Engineer: The target is the outer membrane lipoprotein carrier protein LolA from an unclassified Gilvimarinus: MKWLSVCLLCLLCVNAWADASSSADNGPADGKWRNASSADDQKHLQSVAAQLANSLPVHGQMQQHKYMAILNEPLVSSGTFDLKTNGDLTWSVQEPFAVLYRIVDGTIMRTLEGEQTEITARKEPSVYGFFQIVGKLFDLQLKGLESFFTVQLPHSELDAQWQLRLLPNNKRLASAIAAIVVTGEQGRLHNVTVQEPNADYTRIQFQYAAQAEE

The starting minibinder is: MDPQDRFARVKAKLARRLRESGDPELLEIFEELQNGDPSFAKFYLILMAEEGDIDEDDLDEDLEEIERAYEDRRKRFIELLQELEEEEEEDDE

The predicted pose of the binder on its target:
């Protein structure tokens, strides 16, 4: 039950480092977002985290769109994912070509054309970093992330859907990330958008298979 | 031809070339650009420095190296797309 302990620490940490004025300068301006500062907001965030955790293990399809300012269309890949309760992740890219990633106890193994190779931060930092972070969004180890971000909520939410915007709370992180927007419904993550400080951004979409239709 | 139509044709050819085995440089470039994330890579280093697992004095240099390496891959990829577009005009018409 690591999430309960970390949730209590997260409440204390959020209160200690929640400086909304610094994050407002780094995020996209719009009228749809407000800082998550109230006790009710914290209960909402804890409820989202609990629903995500209680929905593990999960599996389904994923699609990744990479929007580069120098291209008029995104790079697109798709495949399947499987995330176990213990945090082990299988990320199987099927299009445009097959690449299998398995993350077990933080070790990342890639299978490409039948060859298995370990991905390390030194050799492949972009791929390594992706897999070290993406799993934290699913099982809500976001408390390590919340010490780096101001969490924003929409002024109003429609139906059962929830949305979070994460704005960097310091200048070094703001030089790497302009914003992260995460959307979902109950215990299921639907979209992650990572906005770079330049015009580039990445959108990751998740769909969940019906259990009888595989 | 509309630039979006031209990119769509090059993208289909790129997908065919990636599915063809035996071009390890192309596979490596595309894998890094598509399946990697420089923002997440930089964030992970910042997280490790905050936790004391790496030296904060080295952090800015390491962050710059991530950006430089990824930009080099982007430039190589754009060169590849131009080559595929030129081939499309010669061979696939």
């Amino acid at each position: 039950m690591k999430w309960l302990s970390v949730c209590l620490l997260c409440l204390l940490c959020v209160n200690a480092w929640a400086d909304a004025s610094s994050s407002a300068d780094n995020g996209p301006a719009d009228g749809k977002w407000r800082n998550a500062s109230s006790a009710d907001d914290q209960k909402h965030l804890q409820s989202v985290a609990a629903q995500l955790a209680n929905s593990l293990p999960v599996h389904g399809q994923m699609q990744q769109h990479k929007y580069m300012a120098i291209l008029n269309e995104p790079l697109v890949s798709s495949g399947t994912f499987d995330l176990k309760t213990n945090g082990d992740l299988t990320w199987s890219v099927q299009e445009p070509f097959a690449v299998l990633y398995r993350i077990v106890d933080g070790t990342i193994m890639r299978t490409l054309e039948g060859e298995q190779t370990e991905i390390t931060a030194r050799k492949e930092p972009s791929v390594y970093g992706f897999f070290q972070i993406v799993g934290k969004l699913f099982d809500l180890q976001l408390k390590g992330l919340e010490s780096f971000f101001t969490v924003q909520l929409p002024h109003s939410e429609l139906d059962a859907q929830w949305q979070l915007r994460l704005l960097p709370n310091n200048k070094r992180l703001a030089s790497a990330i302009a914003a992260i927007v995460v959307t979902g419904e109950q215990g299921r993550l639907h979209n992650v958008t990572v906005q770079e400080p330049n015009a580039d951004y990445t959108r990751i979409q998740f769909q969940y298979a019906a259990q009888a239709e595989e | 031809m509309d630039p979006q139509d031209r990119f769509a044709r090059v993208k289909a050819k790129l997908a065919r070339r990636l599915r063809e085995s035996g071009d390890p440089e192309l596979l490596e470039i595309f894998e890094e650009l598509q399946n990697g994330d420089p923002s997440f890579a930089k964030f992970y280093l910042i997280l490790m420095a905050e936790e004391g697992d790496i030296d904060e004095d080295d952090l800015d240099e390491d962050l710059e190296e991530i950006e430089r390496a990824y930009e080099d891959r982007r430039k190589r990829f754009i060169e590849l797309l131009q080559e595929l577009e030129e081939e499309e005009e010669e061979d696939d018409e």

Analyst: Every structure and binding effect we discuss is predicted by computation rather than measured.

Engineer: Does the binder mutant G36S+Y44V lose affinity for the target?

Analyst: Yes, much of the predicted affinity is lost, so the starting design stays. Binder Gly36 makes a backbone hydrogen bond to target Lys66, whereas serine finds no steady partner. Binder Tyr44 lies against target Tyr128, Gln132 and Ile133; the smaller valine keeps Tyr128 but trades the others for Ala121 and Pro125 as the binder shifts. Either mutation could be responsible.

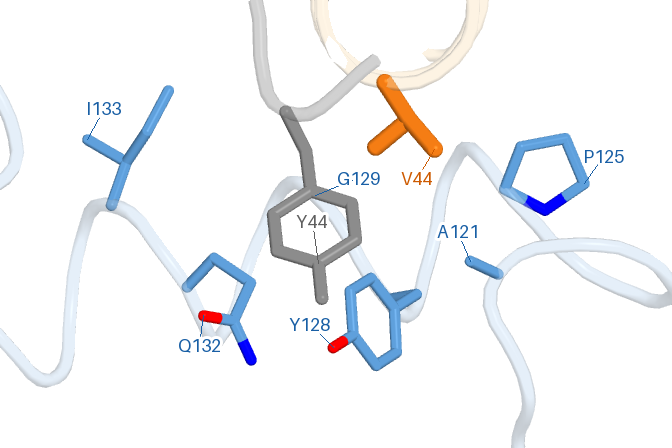
Y44V, with the old side chain gray, the new one orange, and target residues including Tyr128, Gln132 and Ile133 blue. The close-ups each come from a single predicted structure, whose polar contacts are dashed; some don't hold up in repeat predictions, and the text doesn't count them.

Engineer: Is Q34H+S39P+F40Y an improvement over the best design so far?

Analyst: No, it's a large predicted step backward. The binder's His34 keeps glutamine's hydrogen bond to target Ser77 but loses those to the Gln64 and Val76 backbones. Proline, having no donor, cannot reproduce binder Ser39's bond to target Ala176. Binder Tyr40 adds contact with target Ser126 and Gly129, apparently too little to compensate.

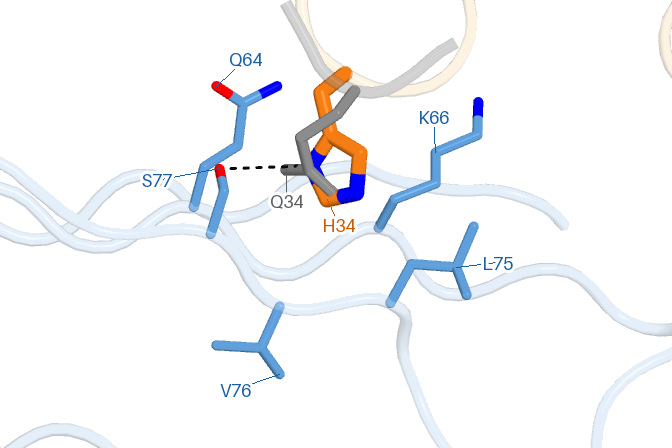
Q34H beside target Gln64, Val76 and Ser77.

Engineer: Any binding penalty from L18V+S39P?

Analyst: Yes, a heavy predicted penalty. Binder Leu18 touches target Pro96 and Phe97, while the shorter valine reaches only Phe97. Binder Pro39 again gives up the bond to target Ala176, resting against Ile177 and Glu196 instead. Both losses may contribute.

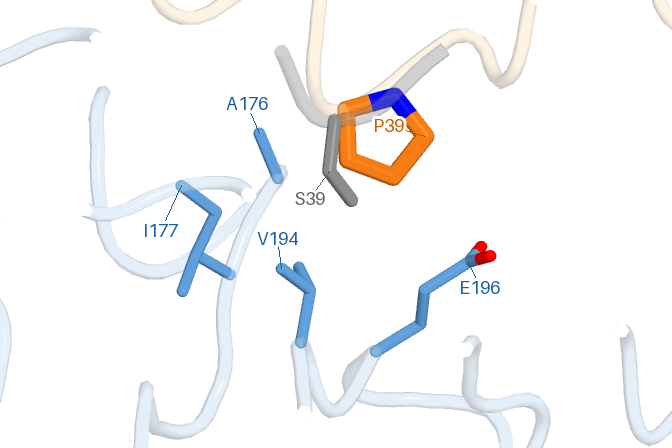
S39P near target Ala176, Ile177 and Glu196.

Engineer: Does A8S+L18F+G36D lose affinity?

Analyst: Yes, predicted affinity falls sharply. Binder position 8 loses a marginal contact with target Glu73, and binder Phe18 keeps target Phe97 but misses Pro96. Binder Asp36 bonds to target Ser126 in place of Lys66. The binder also shifts, breaking its Lys11 salt bridge to target Glu73, so no single cause stands out.

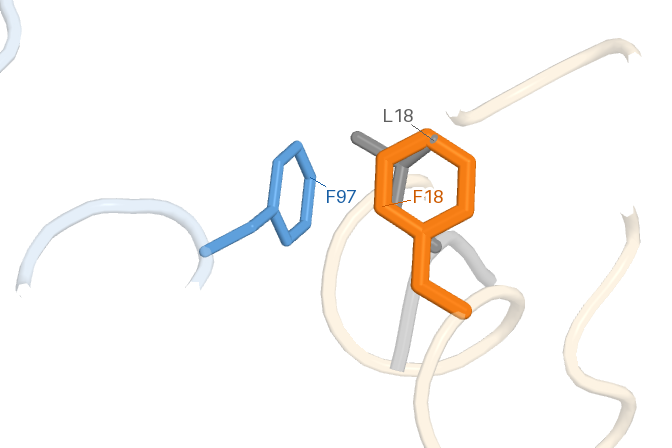
L18F near target Phe97, with the old binder laid onto the new pose.

Engineer: Does Q34H+N35Y improve on the best design so far?

Analyst: No, modelled binding is far worse. Binder Asn35 hydrogen-bonds to target Tyr101; tyrosine bonds to Ser77 instead and spreads across Gln64, Tyr101, Phe130 and Phe131. Binder His34 again lacks glutamine's bonds to the target backbone, and binder Gly36 releases target Lys66. The added packing may not repay those lost bonds.

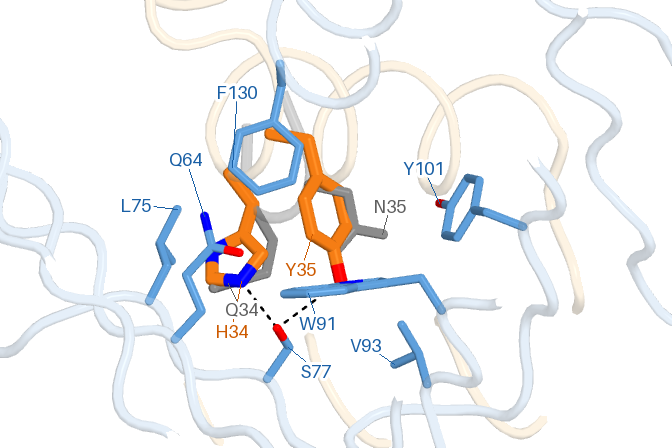
Q34H+N35Y among target Gln64, Ser77, Tyr101 and Phe130.

Engineer: Is there a penalty for Q34H+I46E?

Analyst: Yes, a large one is predicted. Binder Ile46 sits against target Phe148, Arg172 and Leu173; glutamate gains a salt bridge to Arg172 but leaves the hydrophobic Leu173. Binder His34 bonds to target Gln64 and Ser77, though no longer to Val76. The pose moves too, costing binder Glu31 its salt bridge to target Arg110, so one ion pair comes as another goes.

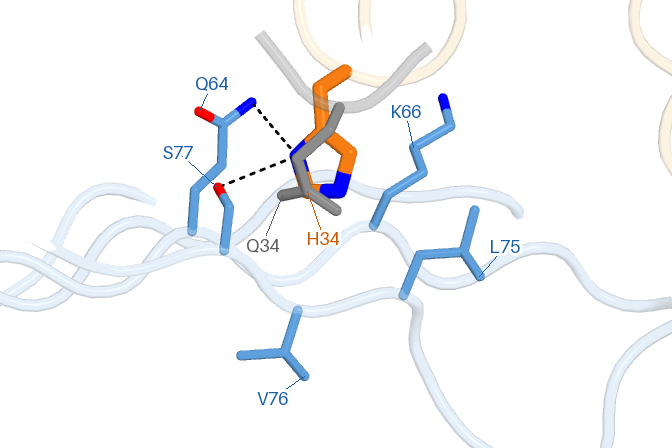
Q34H with target Gln64, Leu75, Val76 and Ser77.

Engineer: Does the F43W+L63Y mutant lose affinity?

Analyst: Yes, it is predicted to bind less well. Binder Phe43 occupies a hydrophobic pocket formed by target Ile133, Phe148, Phe149, Leu173 and Ile177. The bulkier tryptophan reaches target Leu145 and Ile180 but loses Phe148. Binder Tyr63 lies against target Arg172, as leucine does. These contacts don't clearly explain the decline.

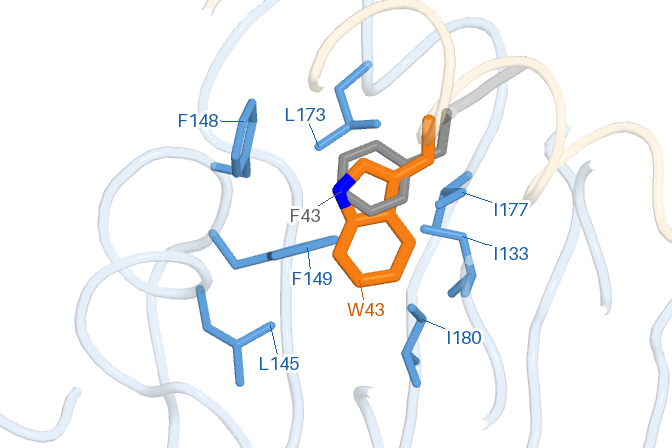
F43W among target Ile133, Leu145, Phe148 and Ile180.

Engineer: Is S39E+E50A an improvement?

Analyst: No, it's a major predicted setback, with no reliable binding arrangement to inspect. Originally, binder Ser39 bonds to the backbone of target Ala176, and binder Glu50 leans on target Phe148. A glutamate at binder position 39 might be repelled by target Glu196, but that is conjecture.

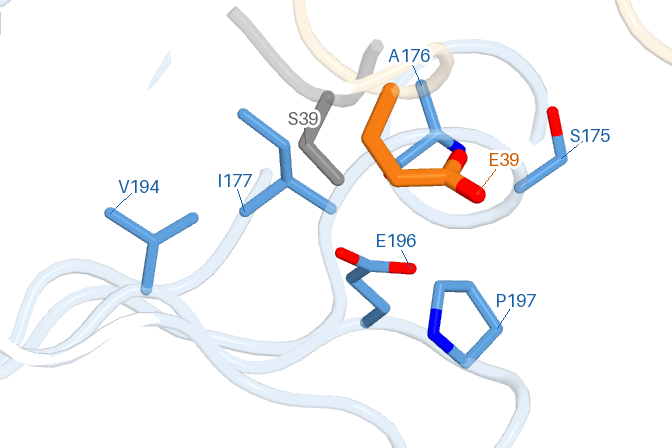
S39E with target Ala176, Ile177 and Glu196.

Engineer: Any cost from F30D+A41G?

Analyst: Yes, a steep one in computed binding. Binder Phe30 covers target Leu75, Pro96 and Phe97, while aspartate retains only Phe97 and probably suits this nonpolar patch poorly. Binder position 41 only grazes the target either way, although glycine could loosen its helix.

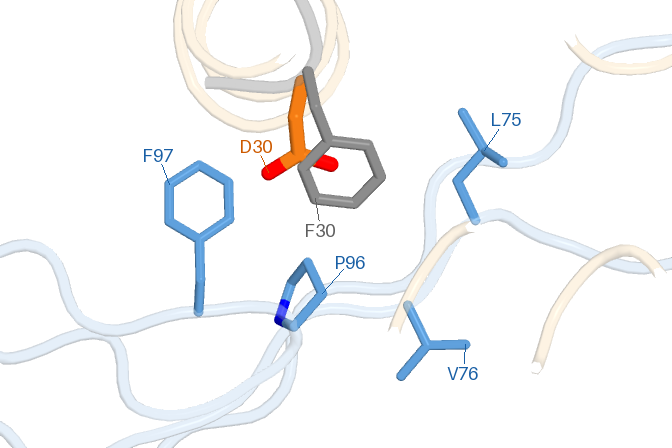
F30D facing target Leu75, Pro96 and Phe97.

Engineer: Does F40Y+F43L+L47D give up affinity?

Analyst: Yes, a great deal in the prediction. Binder Tyr40 keeps target Phe130, Ile133 and Val194 and adds Ser126 and Gly129. However, binder Leu43 falls short of target Phe149, and binder Asp47 puts a charge against target Phe148 where leucine offers a nonpolar surface. A poorer hydrophobic match is plausible, though no mutation is isolated.

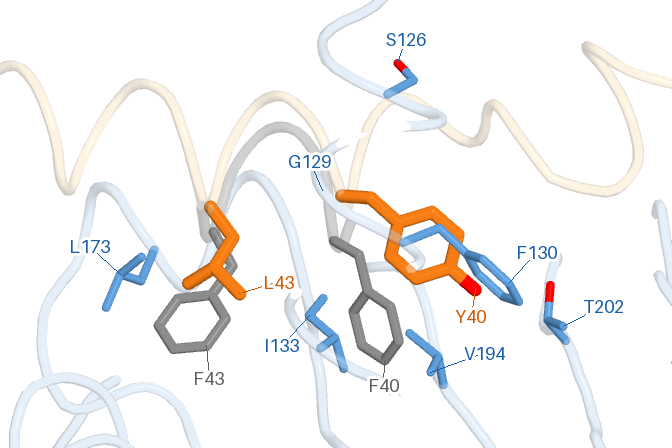
F40Y+F43L beside target Phe130, Ile133, Leu173 and Val194.

Engineer: Is N35D+D37E better than the best design so far?

Analyst: No, it's predicted to be far worse, so we still hold the starting design. Binder Asp35 preserves the bond to target Tyr101. Binder Glu37 keeps the salt bridge to target Lys66 and gains a bond to Thr202, but approaches the negative Glu196. Repulsion may contribute, as may binder Leu18 and Phe30 losing some packing.

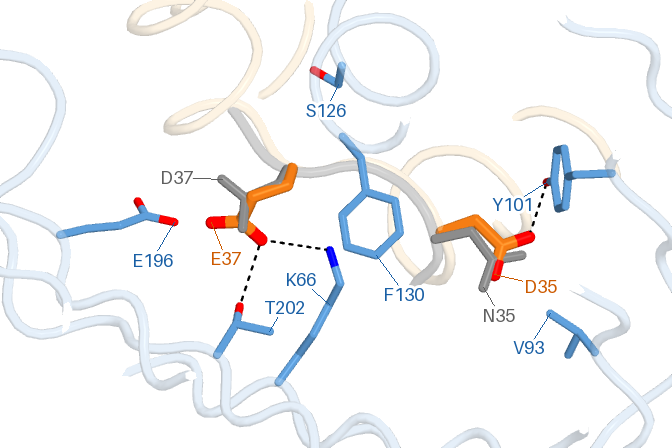
N35D+D37E near target Lys66, Tyr101, Glu196 and Thr202.

Engineer: Any binding penalty from F30I+F43V+E50G?

Analyst: Yes, a penalty is predicted. All three side chains shrink. Binder Ile30 loses target Leu75 and Pro96, binder Val43 loses target Ile133 and Phe148, and binder Gly50 hardly reaches target Phe148. Thinner packing on both hydrophobic patches is the likely reason.

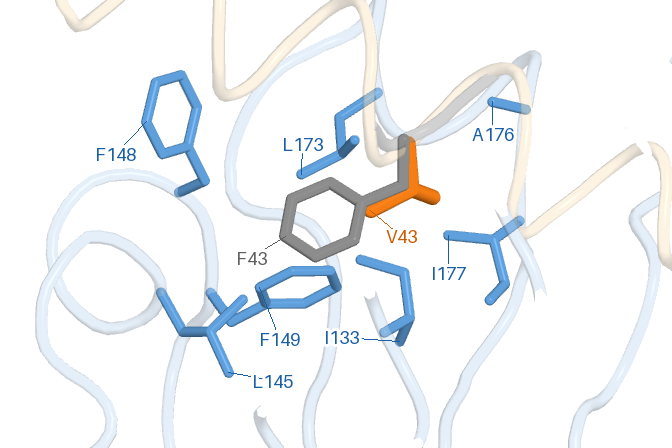
F43V among target Ile133, Phe148, Phe149 and Leu173.

Engineer: Does K11Q+A15G+G36F lose affinity?

Analyst: No, it gains predicted affinity and becomes the best design so far. Binder Phe36 keeps the loop's backbone bond to target Lys66 and adds a ring against Tyr101, Ser126, Val127, Phe130 and Phe131. That largely nonpolar site plausibly suits phenylalanine better than the earlier serine or aspartate.

Binder Gln11 trades lysine's links to target Glu73 and Pro74 for contact with Leu75 and Pro96 and a bond to the Val76 backbone. Binder position 15 stays peripheral. The pose also shifts, so the credit belongs to the set.

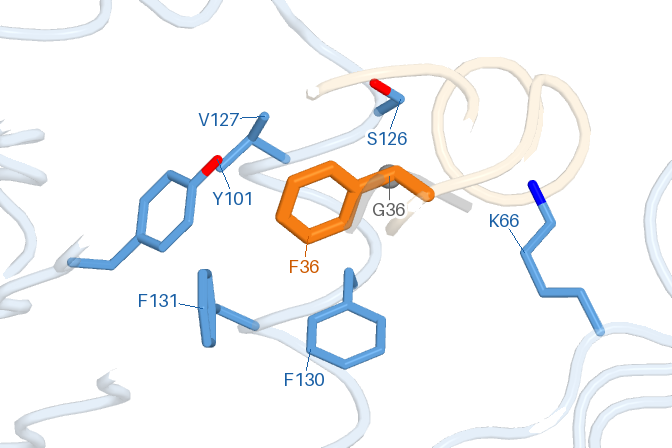
G36F with target Lys66, Tyr101, Val127, Phe130 and Phe131.

Engineer: Is adding E31K+A41V an improvement on that design?

Analyst: No, expected binding drops a long way, and the pair is discarded. Binder Glu31 forms a salt bridge with target Arg110 and a hydrogen bond with Tyr101. Lysine loses both and only brushes target Glu124, despite their opposite charges. Binder Val41 touches target Pro125 and Ser126 just as alanine does, making the charge reversal the likelier cause.

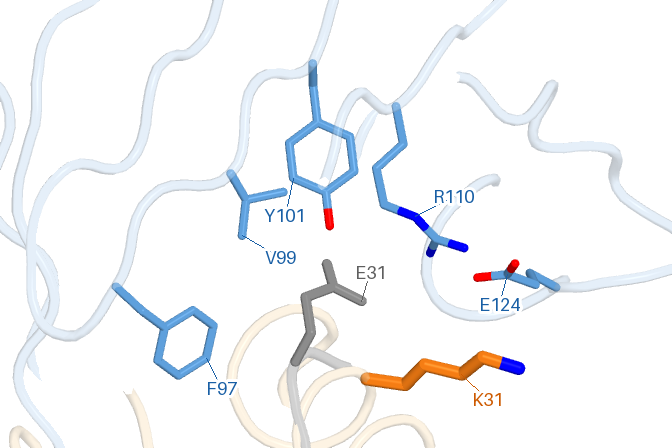
E31K near target Tyr101, Arg110 and Glu124.

Engineer: Any penalty from L33V+Q34H?

Analyst: None; it's a predicted bonus, and both mutations are kept. Binder Val33 retains the backbone bond to target Lys66. Binder His34 keeps target Leu75, Pro96 and the Ser77 bond, and rests against Val76 instead of bonding to it. Elsewhere, binder Leu18 regains target Phe97, and binder Arg19 bonds to the backbone of target Pro96.

Q34H also appears in three much poorer mutants, so its effect may depend on its companions or on the shifted pose, in which binder Gln34 already lacks its bonds to target Gln64.

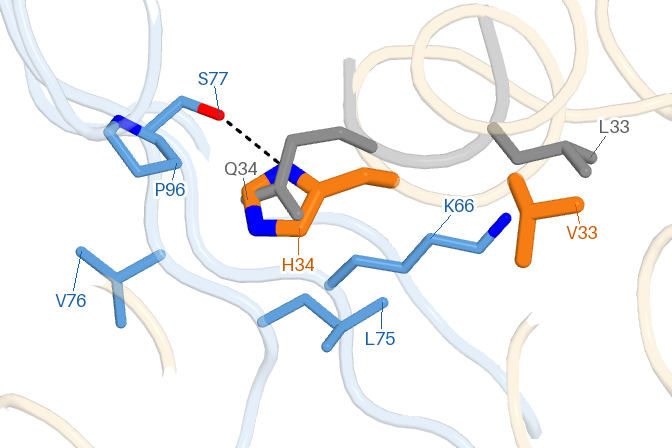
L33V+Q34H beside target Lys66, Val76, Ser77 and Pro96.

Engineer: Which design is best overall?

Analyst: The one carrying K11Q+A15G+L33V+Q34H+G36F, which has a confidently modelled interface and is predicted to bind far better than the start: MDPQDRFARVQAKLGRRLRESGDPELLEIFEEVHNFDPSFAKFYLILMAEEGDIDEDDLDEDLEEIERAYEDRRKRFIELLQELEEEEEEDDE

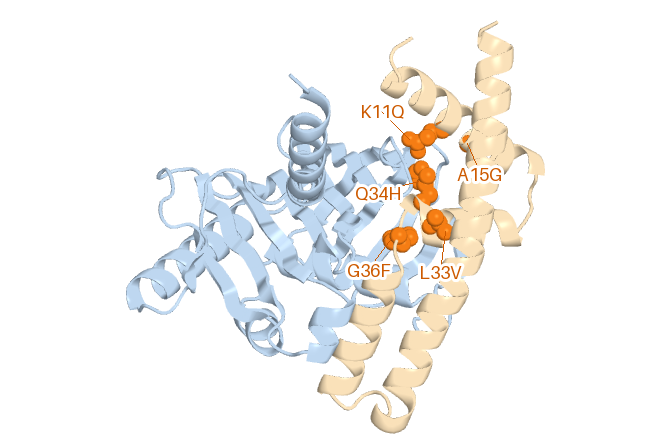
The final complex, with the target pale blue, the binder pale orange and the mutated side chains as orange spheres.

Engineer: What does this target want from a binder?

Analyst: The predictions favor aromatic side chains on its nonpolar patches: binder Phe30 on target Pro96 and Phe97, binder Phe36 among target Tyr101, Phe130 and Phe131, and binder Phe40, Phe43 and Tyr44 around the target helix bearing Tyr128 and Ile133. Binder Ile46 and Leu47 extend that cover to target Leu173 and Phe148.

They also favor matched polar partners: binder Glu31 and Asp37 opposite target Arg110 and Lys66, and binder Gln11 and His34 bonding to target Val76 and Ser77, with that histidine favored only alongside the other retained mutations.

They disfavor mutants that shrink the binder's aromatic anchors, put acids at its positions 30, 46 or 47, reverse the charge at 31, or replace Ser39 with proline or glutamate. Since every mutant combines changes, these preferences for individual positions remain inferences.